The target is a bacterial protein annotated as deoxyribose-phosphate aldolase. Its binding site combines a helical stretch with neighbouring strands and loops, and the binder is a 93-residue miniprotein. All structures and binding outcomes here are computed, not measured.

Target sequence: MRTLLLGAIALFIVSCGETAEDLNAESIIAKAIETSGGATIDTSLIAFQFRDKFYRADRNNGRFKLERCTDAACKDTLDQLTNADFKRFVDQQEVTLSDSLVASLSGGVNSVHYFSVLPYGLDAKAVKPELVGEATIRGKHYYEVQVTFSEEGGGEDFEDTYMYWINKTDFTVDYLAYNYHVNEGGTRFREAYNIREVEGIRFADYNNYEPAEKFPPLQSLDSLYTSGSLSLLSKIELEDVTVE

Starting binder: DFDFDFGDLDEEIFKKLKKAYKKFKKKKDKGGKEFEKAEEALRKEIRKALINIFVKYFAPQISVKKLKKLKRKVKKYFPDFKFDFGDGDFFDF

The predicted pose of the binder on its target:
Amino acid sequence: MRTLLLGAIALFIVSCGETAEDLNAESIIAKAIETSGGATIDTSLIAFQFRDKFYRADRNNGRFKLERCTDAACKDTLDQLTNADFKRFVDQQEVTLSDSLVASLSGGVNSVHYFSVLPYGLDAKAVKPELVGEATIRGKHYYEVQVTFSEEGGGEDFEDTYMYWINKTDFTVDYLAYNYHVNEGGTRFREAYNIREVEGIRFADYNNYEPAEKFPPLQSLDSLYTSGSLSLLSKIELEDVTVE
Amino acid sequence: DFDFDFGDLDEEIFKKLKKAYKKFKKKKDKGGKEFEKAEEALRKEIRKALINIFVKYFAPQISVKKLKKLKRKVKKYFPDFKFDFGDGDFFDF
Repeated sequence: MRTLLLGAIALFIVSCGETAEDLNAESIIAKAIETSGGATIDTSLIAFQFRDKFYRADRNNGRFKLERCTDAACKDTLDQLTNADFKRFVDQQEVTLSDSLVASLSGGVNSVHYFSVLPYGLDAKAVKPELVGEATIRGKHYYEVQVTFSEEGGGEDFEDTYMYWINKTDFTVDYLAYNYHVNEGGTRFREAYNIREVEGIRFADYNNYEPAEKFPPLQSLDSLYTSGSLSLLSKIELEDVTVE
Repeated sequence: DFDFDFGDLDEEIFKKLKKAYKKFKKKKDKGGKEFEKAEEALRKEIRKALINIFVKYFAPQISVKKLKKLKRKVKKYFPDFKFDFGDGDFFDF
């Protein structure tokens, strides 16, 4: 009787050692990237028009060439950002740029391409995701994943922070927010709409909002959105998206 | 003896940056076309380091903290070289 009881306890302990799937910020982001078509983006040529500019992104497994052009043929002014450098061509001639202009133009080209394929790349080693909560927005349920981009982690409140509302059902990024601390700083909240799939890649347009308070807690932005307390600043709409 | 600690920088970019600075220093007092080439080579490597912030951190724009860190390290390790990083322009669209 004592020996059978100890054996039974050991078996139950081994059986009870199995657990349900662990869900964490990294696994949530990985699912969001997969749902967005991240594997296709890895080796692709993506082109679109955004406002009065033409954008082209050539990606090959970590190598990239991100372009912005003032004309569809990219013959008037072409900005080209690669892993190694930034160049501007005017009438197909490379021009000399100041150091500060290289920095600003690189940021502008990168920003448009970066946001056009979100959440692509959020699994990079230097991206630090944290599951900070859950929310319900207009009857849908979301993981709240906060992201910072620093290995040395700030203790400082002025490090830029990003927040993603990832749909718990289909792992789409339906909302995102961030703060920034250059140019007097601010906060943005973006709502995805006009969802479409092009060659297996999810694309969205965004309503771009600003809160009245310059630096509210990012988690508060969903309630500010639903209460109508955010101001619409702009619409971010990609036109004529192609994928090859 | 140069403890170039760029922490987050790609090892290959760091090696090229160090080499370009040594050449710049060597050519500085001589001037002329060879100095101009050495100066441009160092400028390109610093620009590559700036771009590497986007690549390594996968960020839409340069954070104030990361820009201050790069400025400080360039000033520390390359005190004889002028480079204007700007203010880390924010691209709101």

Each mutant is compared with the working design, the best one so far. Target residues are always labelled as such, and all others belong to the binder.

Does Y57F+V64A enhance predicted binding? Loop residue Y57 rests against target A126 and F149, while V64 in helix 3 meets target V182.

Result: Yes, and this becomes the working design. F57 keeps both partners, suggesting the hydroxyl is dispensable, while A64 only grazes target V182. Neither mutation can take sole credit.

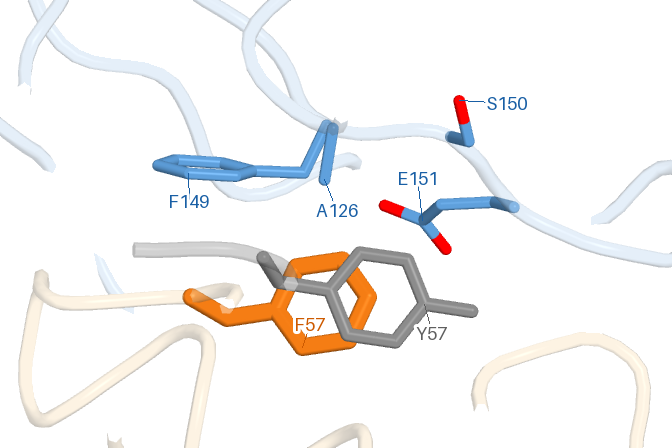
Y57F beside target A126 and F149, with the old side chain gray, the new one orange and target residues blue. These views use one predicted model apiece and draw its polar contacts as dashes; the text follows the consensus of the predictions, so the two can differ.

Does A59P help or hurt modelled binding? This loop alanine sits against target Y114, F149 and Y162.

Result: Neither, so A59 stays. Proline retains only target F149, which suggests the other contacts are not essential.

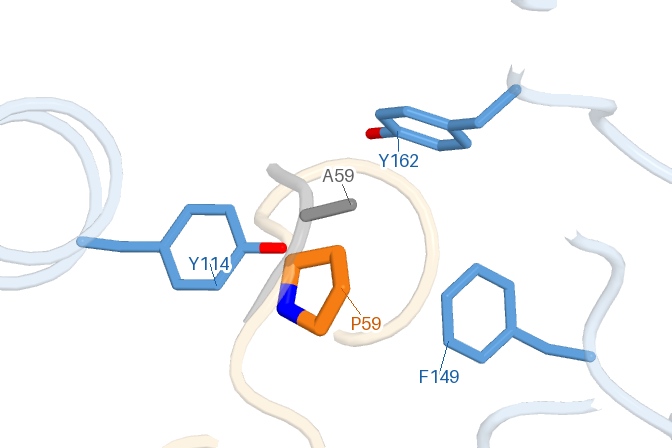
A59P among target Y114, F149 and Y162.

K66L+D84T: keep or toss? K66 in helix 3 brushes target S150 and E151, and loop residue D84 shares a backbone hydrogen bond with target S100.

Result: Toss, as predicted binding worsens. L66 reaches target F158, and T84 preserves the bond. The cost may lie elsewhere, since L50 loses target A103 and I62 loses target F149.

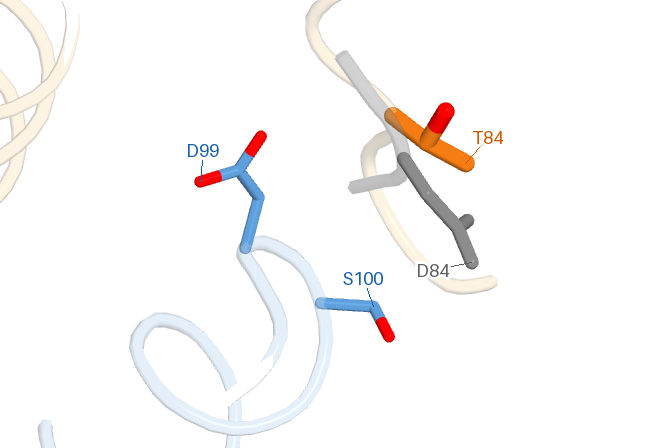
D84T beside target D99 and S100.

Is the binder improved by F91V? F91, in the tail loop, leans on target V112.

Result: It appears not, and predicted binding weakens. Valine makes no lasting target contact, probably because it lacks the ring's reach.

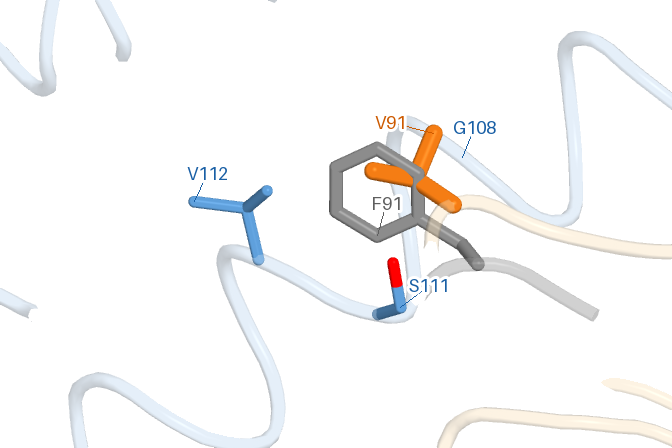
F91V near target G108, S111 and V112.

How does G88L compare with the working design in predicted affinity? This tail glycine has no regular partner on the target.

Result: It comes out ahead and is carried forward. L88 only skims target N183, but F90 gains a backbone hydrogen bond to target S111, and F91 moves from target V112 to target Y180 and V182. Replacing a flexible glycine may settle the tail into a better arrangement.

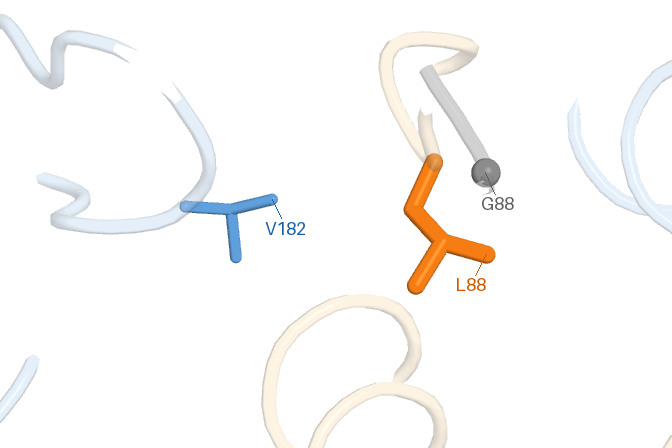
G88L near target V182.

Is predicted binding enhanced by R43M+F57L? R43 in helix 2 forms a salt bridge with target D99, and F57 touches target A126.

Result: No, it is greatly diminished. The modelled placement is too uncertain to read contacts from. Losing the charge, the ring or both could be responsible.

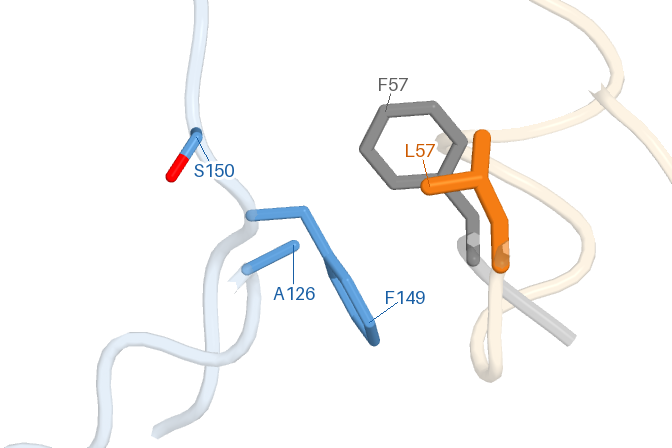
F57L near target A126, F149 and S150, with the mutant laid onto the earlier design's pose.

Does L50I+F58P+A64V help or hurt? L50 in helix 2 contacts target A103, and A64 grazes target V182. Loop residue F58 lies against target F64 and Y114, with a backbone hydrogen bond to target N110.

Result: It helps predicted binding, and all three mutations join the working design. I50 keeps its partner, P58 gives up only target F64, and the restored V64 sits against target V182 again. Proline may stiffen the approach to helix 3, though its effect cannot be separated from the others.

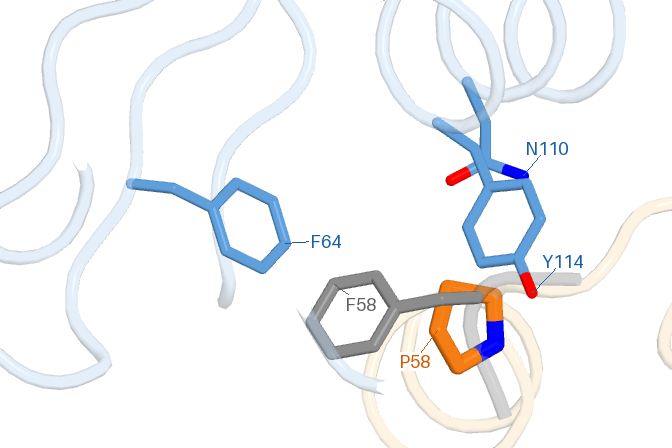
F58P beside target F64, N110 and Y114.

Should we keep or toss Q61R+K68W, both in helix 3? Q61 hydrogen-bonds to target Y162 and touches target D160, Y178 and Y180, while K68 meets target V182.

Result: Either, as predicted binding is about the same, and the working design stands. R61 retains only target Y178 and Y180, and W68 finds no steady partner. The glutamine's hydrogen bond seems dispensable.

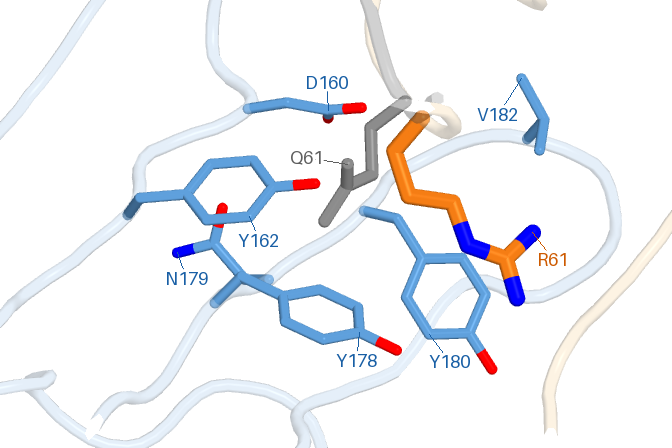
Q61R among target D160, Y162, Y178 and Y180.

Does V55L+K69R improve the binder? V55 in helix 2 contacts target F64 and N83, and K69 in helix 3 hydrogen-bonds to the backbone of target G153.

Result: Apparently not, as the prediction hardly moves. L55 keeps its hydrophobic contact with target F64. R69 loses the hydrogen bond, which may have contributed little.

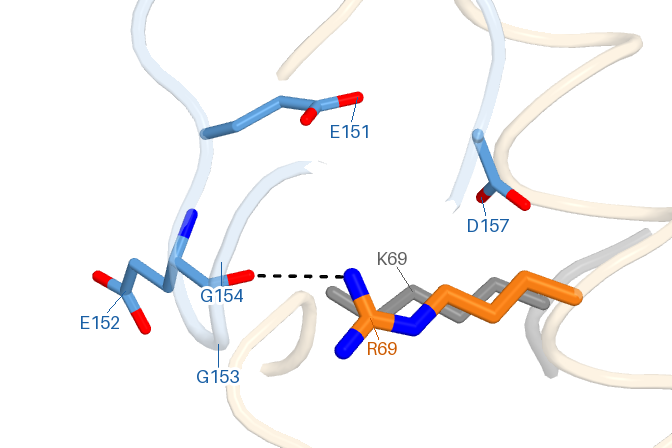
K69R near target E152, G153 and D157.

How does D8Y compare in predicted affinity? D8, in the opening loop, only brushes target E152.

Result: It closely matches the working design and is not adopted. Tyrosine makes the same glancing contact, consistent with a position at the rim of the interface.

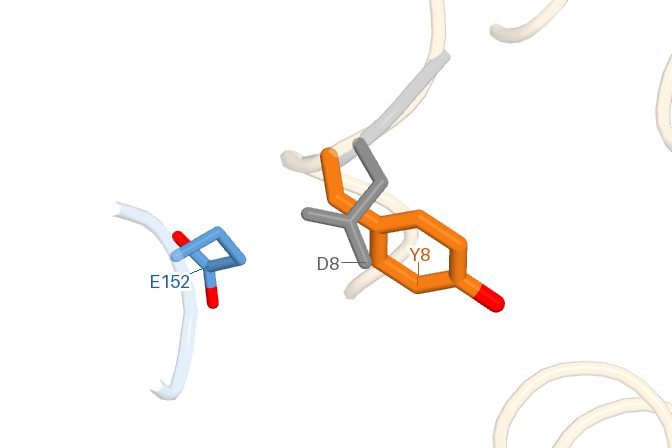
D8Y near target E152.

Does I51L+P60Y+I62S enhance modelled binding? I51 in helix 2 nestles against target L81, A84 and D85. In helix 3, P60 meets target S111 and Y114, and I62 meets target F149.

Result: No, it diminishes it. L51 loses target A84, Y60 trades target Y114 for target G107, and S62 leaves target F149. Q61 also loses its bond to target Y162, so the start of helix 3 may fit less well.

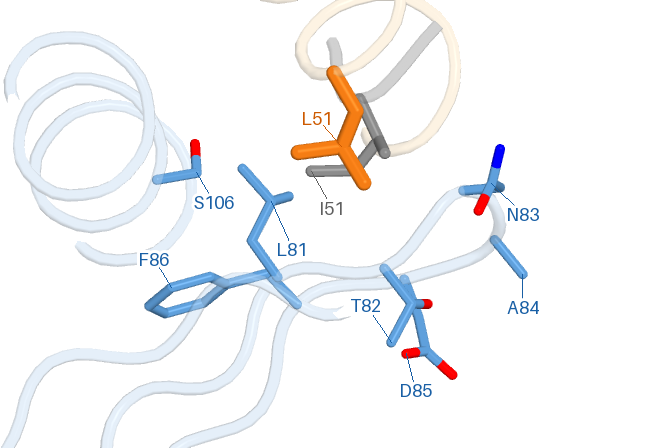
I51L beside target L81, A84 and D85.

Does F83K hurt or help? This loop phenylalanine lies against target D99.

Result: It hurts predicted binding badly. Despite its positive charge, lysine forms no lasting contact with that aspartate or any other target residue. F90 also loses its bond to target S111, and F93 leaves target I236, so the ring may help organize the tail.

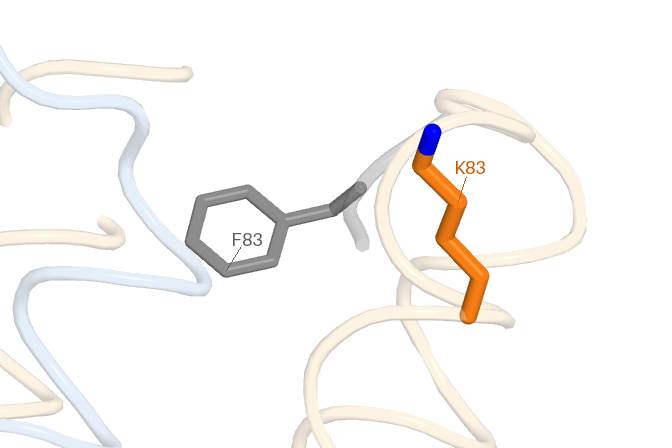
F83K with the old binder laid onto the new pose and no target residue close enough to draw.

G86H+D89Q+F93T: keep or toss? In the tail, G86 grazes target S100 and D89 grazes target N183. F93 sits among target F50, S111, V112, F115 and I236, with a backbone bond to target S234.

Result: Either, since predicted binding holds level, and the working design stays. H86 gains a backbone bond to target S100 as D84 loses its own, and Q89 remains peripheral. T93 keeps target S111, V112 and F115 and hydrogen-bonds to target R51 and R190, perhaps offsetting the lost ring.

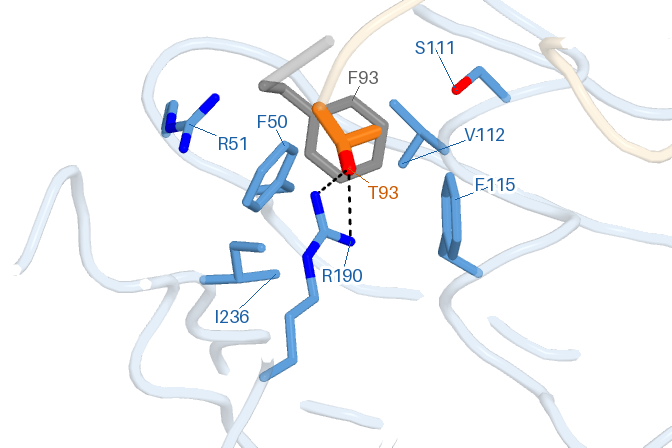
F93T among target F50, R51, F115, R190 and I236.

Is the binder better with R47Y? R47 in helix 2 forms a salt bridge with target D99, touches target V102 and hydrogen-bonds to the backbone of target L97.

Result: It appears not, with predicted binding essentially unchanged. Tyrosine lies against target D99 and V102 and hydrogen-bonds to the aspartate, which may substitute for the charge pair.

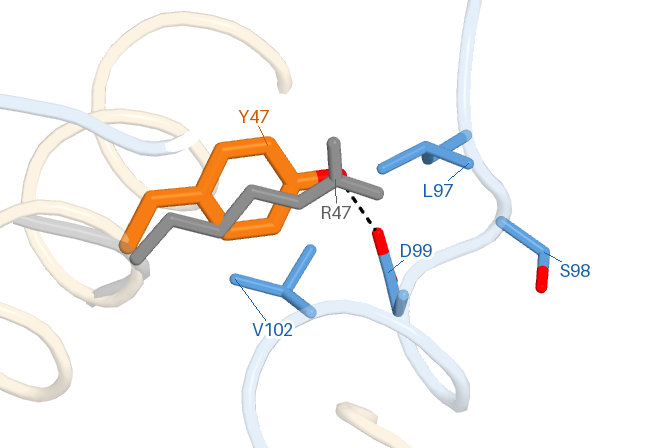
R47Y beside target L97, D99 and V102.

How does I62S+K68R measure up in predicted affinity? I62 rests on target F149, and K68 on target V182.

Result: It roughly matches the working design and is set aside. S62 keeps its partner this time, while R68 only skims target H181 and V182. This hints that the earlier loss with I62S owed more to I51L or P60Y.

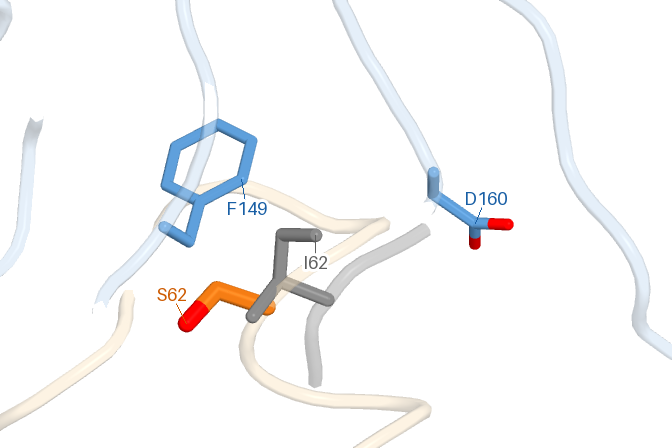
I62S near target F149 and D160.

Is modelled binding enhanced by R47V+F54T+F83N? R47 engages target L97, D99 and V102, F54 in helix 2 covers target S106, G107 and N110, and F83 meets target D99.

Result: No, it is diminished. V47 loses the salt bridge and hydrogen bond, T54 leaves target G107 but gains a backbone bond to target N110, and N83 has no steady partner. Given F83K, losing that ring is a plausible contributor.

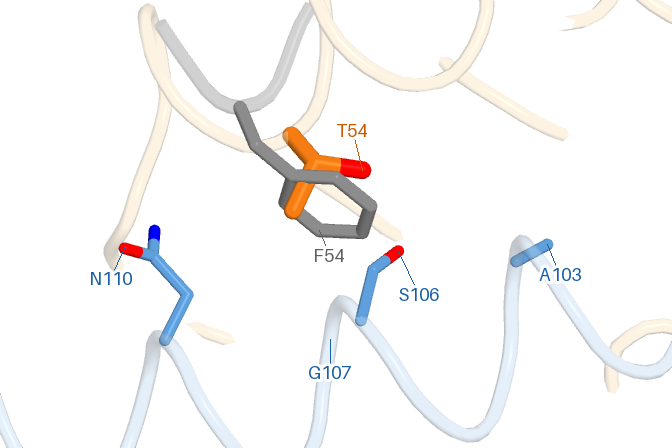
F54T beside target S106, G107 and N110.

Does D84Y+F93R help or hurt? D84 bonds backbone to backbone with target S100, and F93 occupies the hydrophobic patch around target F50, V112 and F115.

Result: Neither, by prediction, so the working design stays. Y84 preserves the backbone bond, which needs no particular side chain. R93 moves to target Y180 and makes backbone bonds to target R188 and N208, suggesting that the tail's tip has alternative resting places.

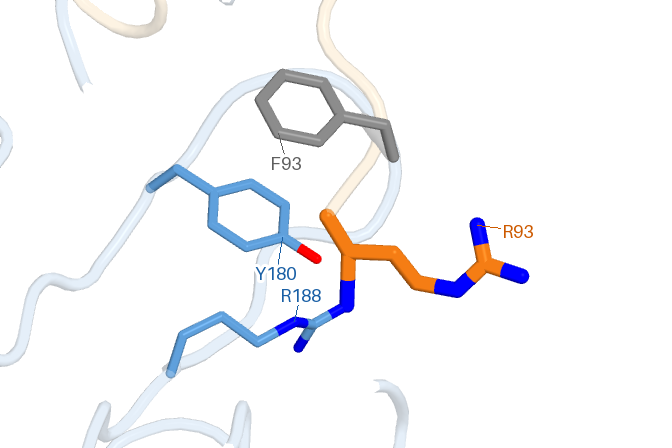
F93R near target Y180 and R188, with the old binder laid onto the new pose.

The best design overall is the L50I+F58P+A64V mutant, predicted to bind far better than the start. With V64 restored, its net differences from the starting binder are L50I+Y57F+F58P+G88L.

Final binder: DFDFDFGDLDEEIFKKLKKAYKKFKKKKDKGGKEFEKAEEALRKEIRKAIINIFVKFPAPQISVKKLKKLKRKVKKYFPDFKFDFGDLDFFDF

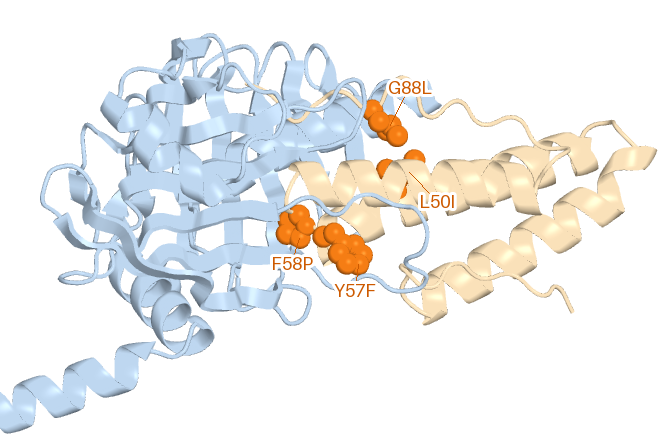
The final complex, with the target pale blue, the binder pale orange and side chains that differ from the start as orange spheres.

What does this target want? Along helix 2, the predictions favor R43 and a long, hydrogen-bonding arginine or tyrosine at 47 facing target D99. Hydrophobic side chains follow at 50, 51, 54 and 55, covering target A103, L81, G107 and F64 respectively. Next come F57 and a compact P58, A59 and P60 against target Y114, with V64 on target V182. Most of these preferences rest on combined mutations, so their individual weights are uncertain.

The clearest evidence lies in the tail, where single mutations favor phenylalanine over lysine at 83, phenylalanine over valine at 91, and leucine over glycine at 88. Positions 8, 61, 68, 69 and even the well-connected 93 tolerate the replacements tried. The predictions argue against giving up the rings at 83 or 91, removing R43 and F57 together, introducing K66L+D84T, or combining a bulky residue at 60 with changes at 51 and 62.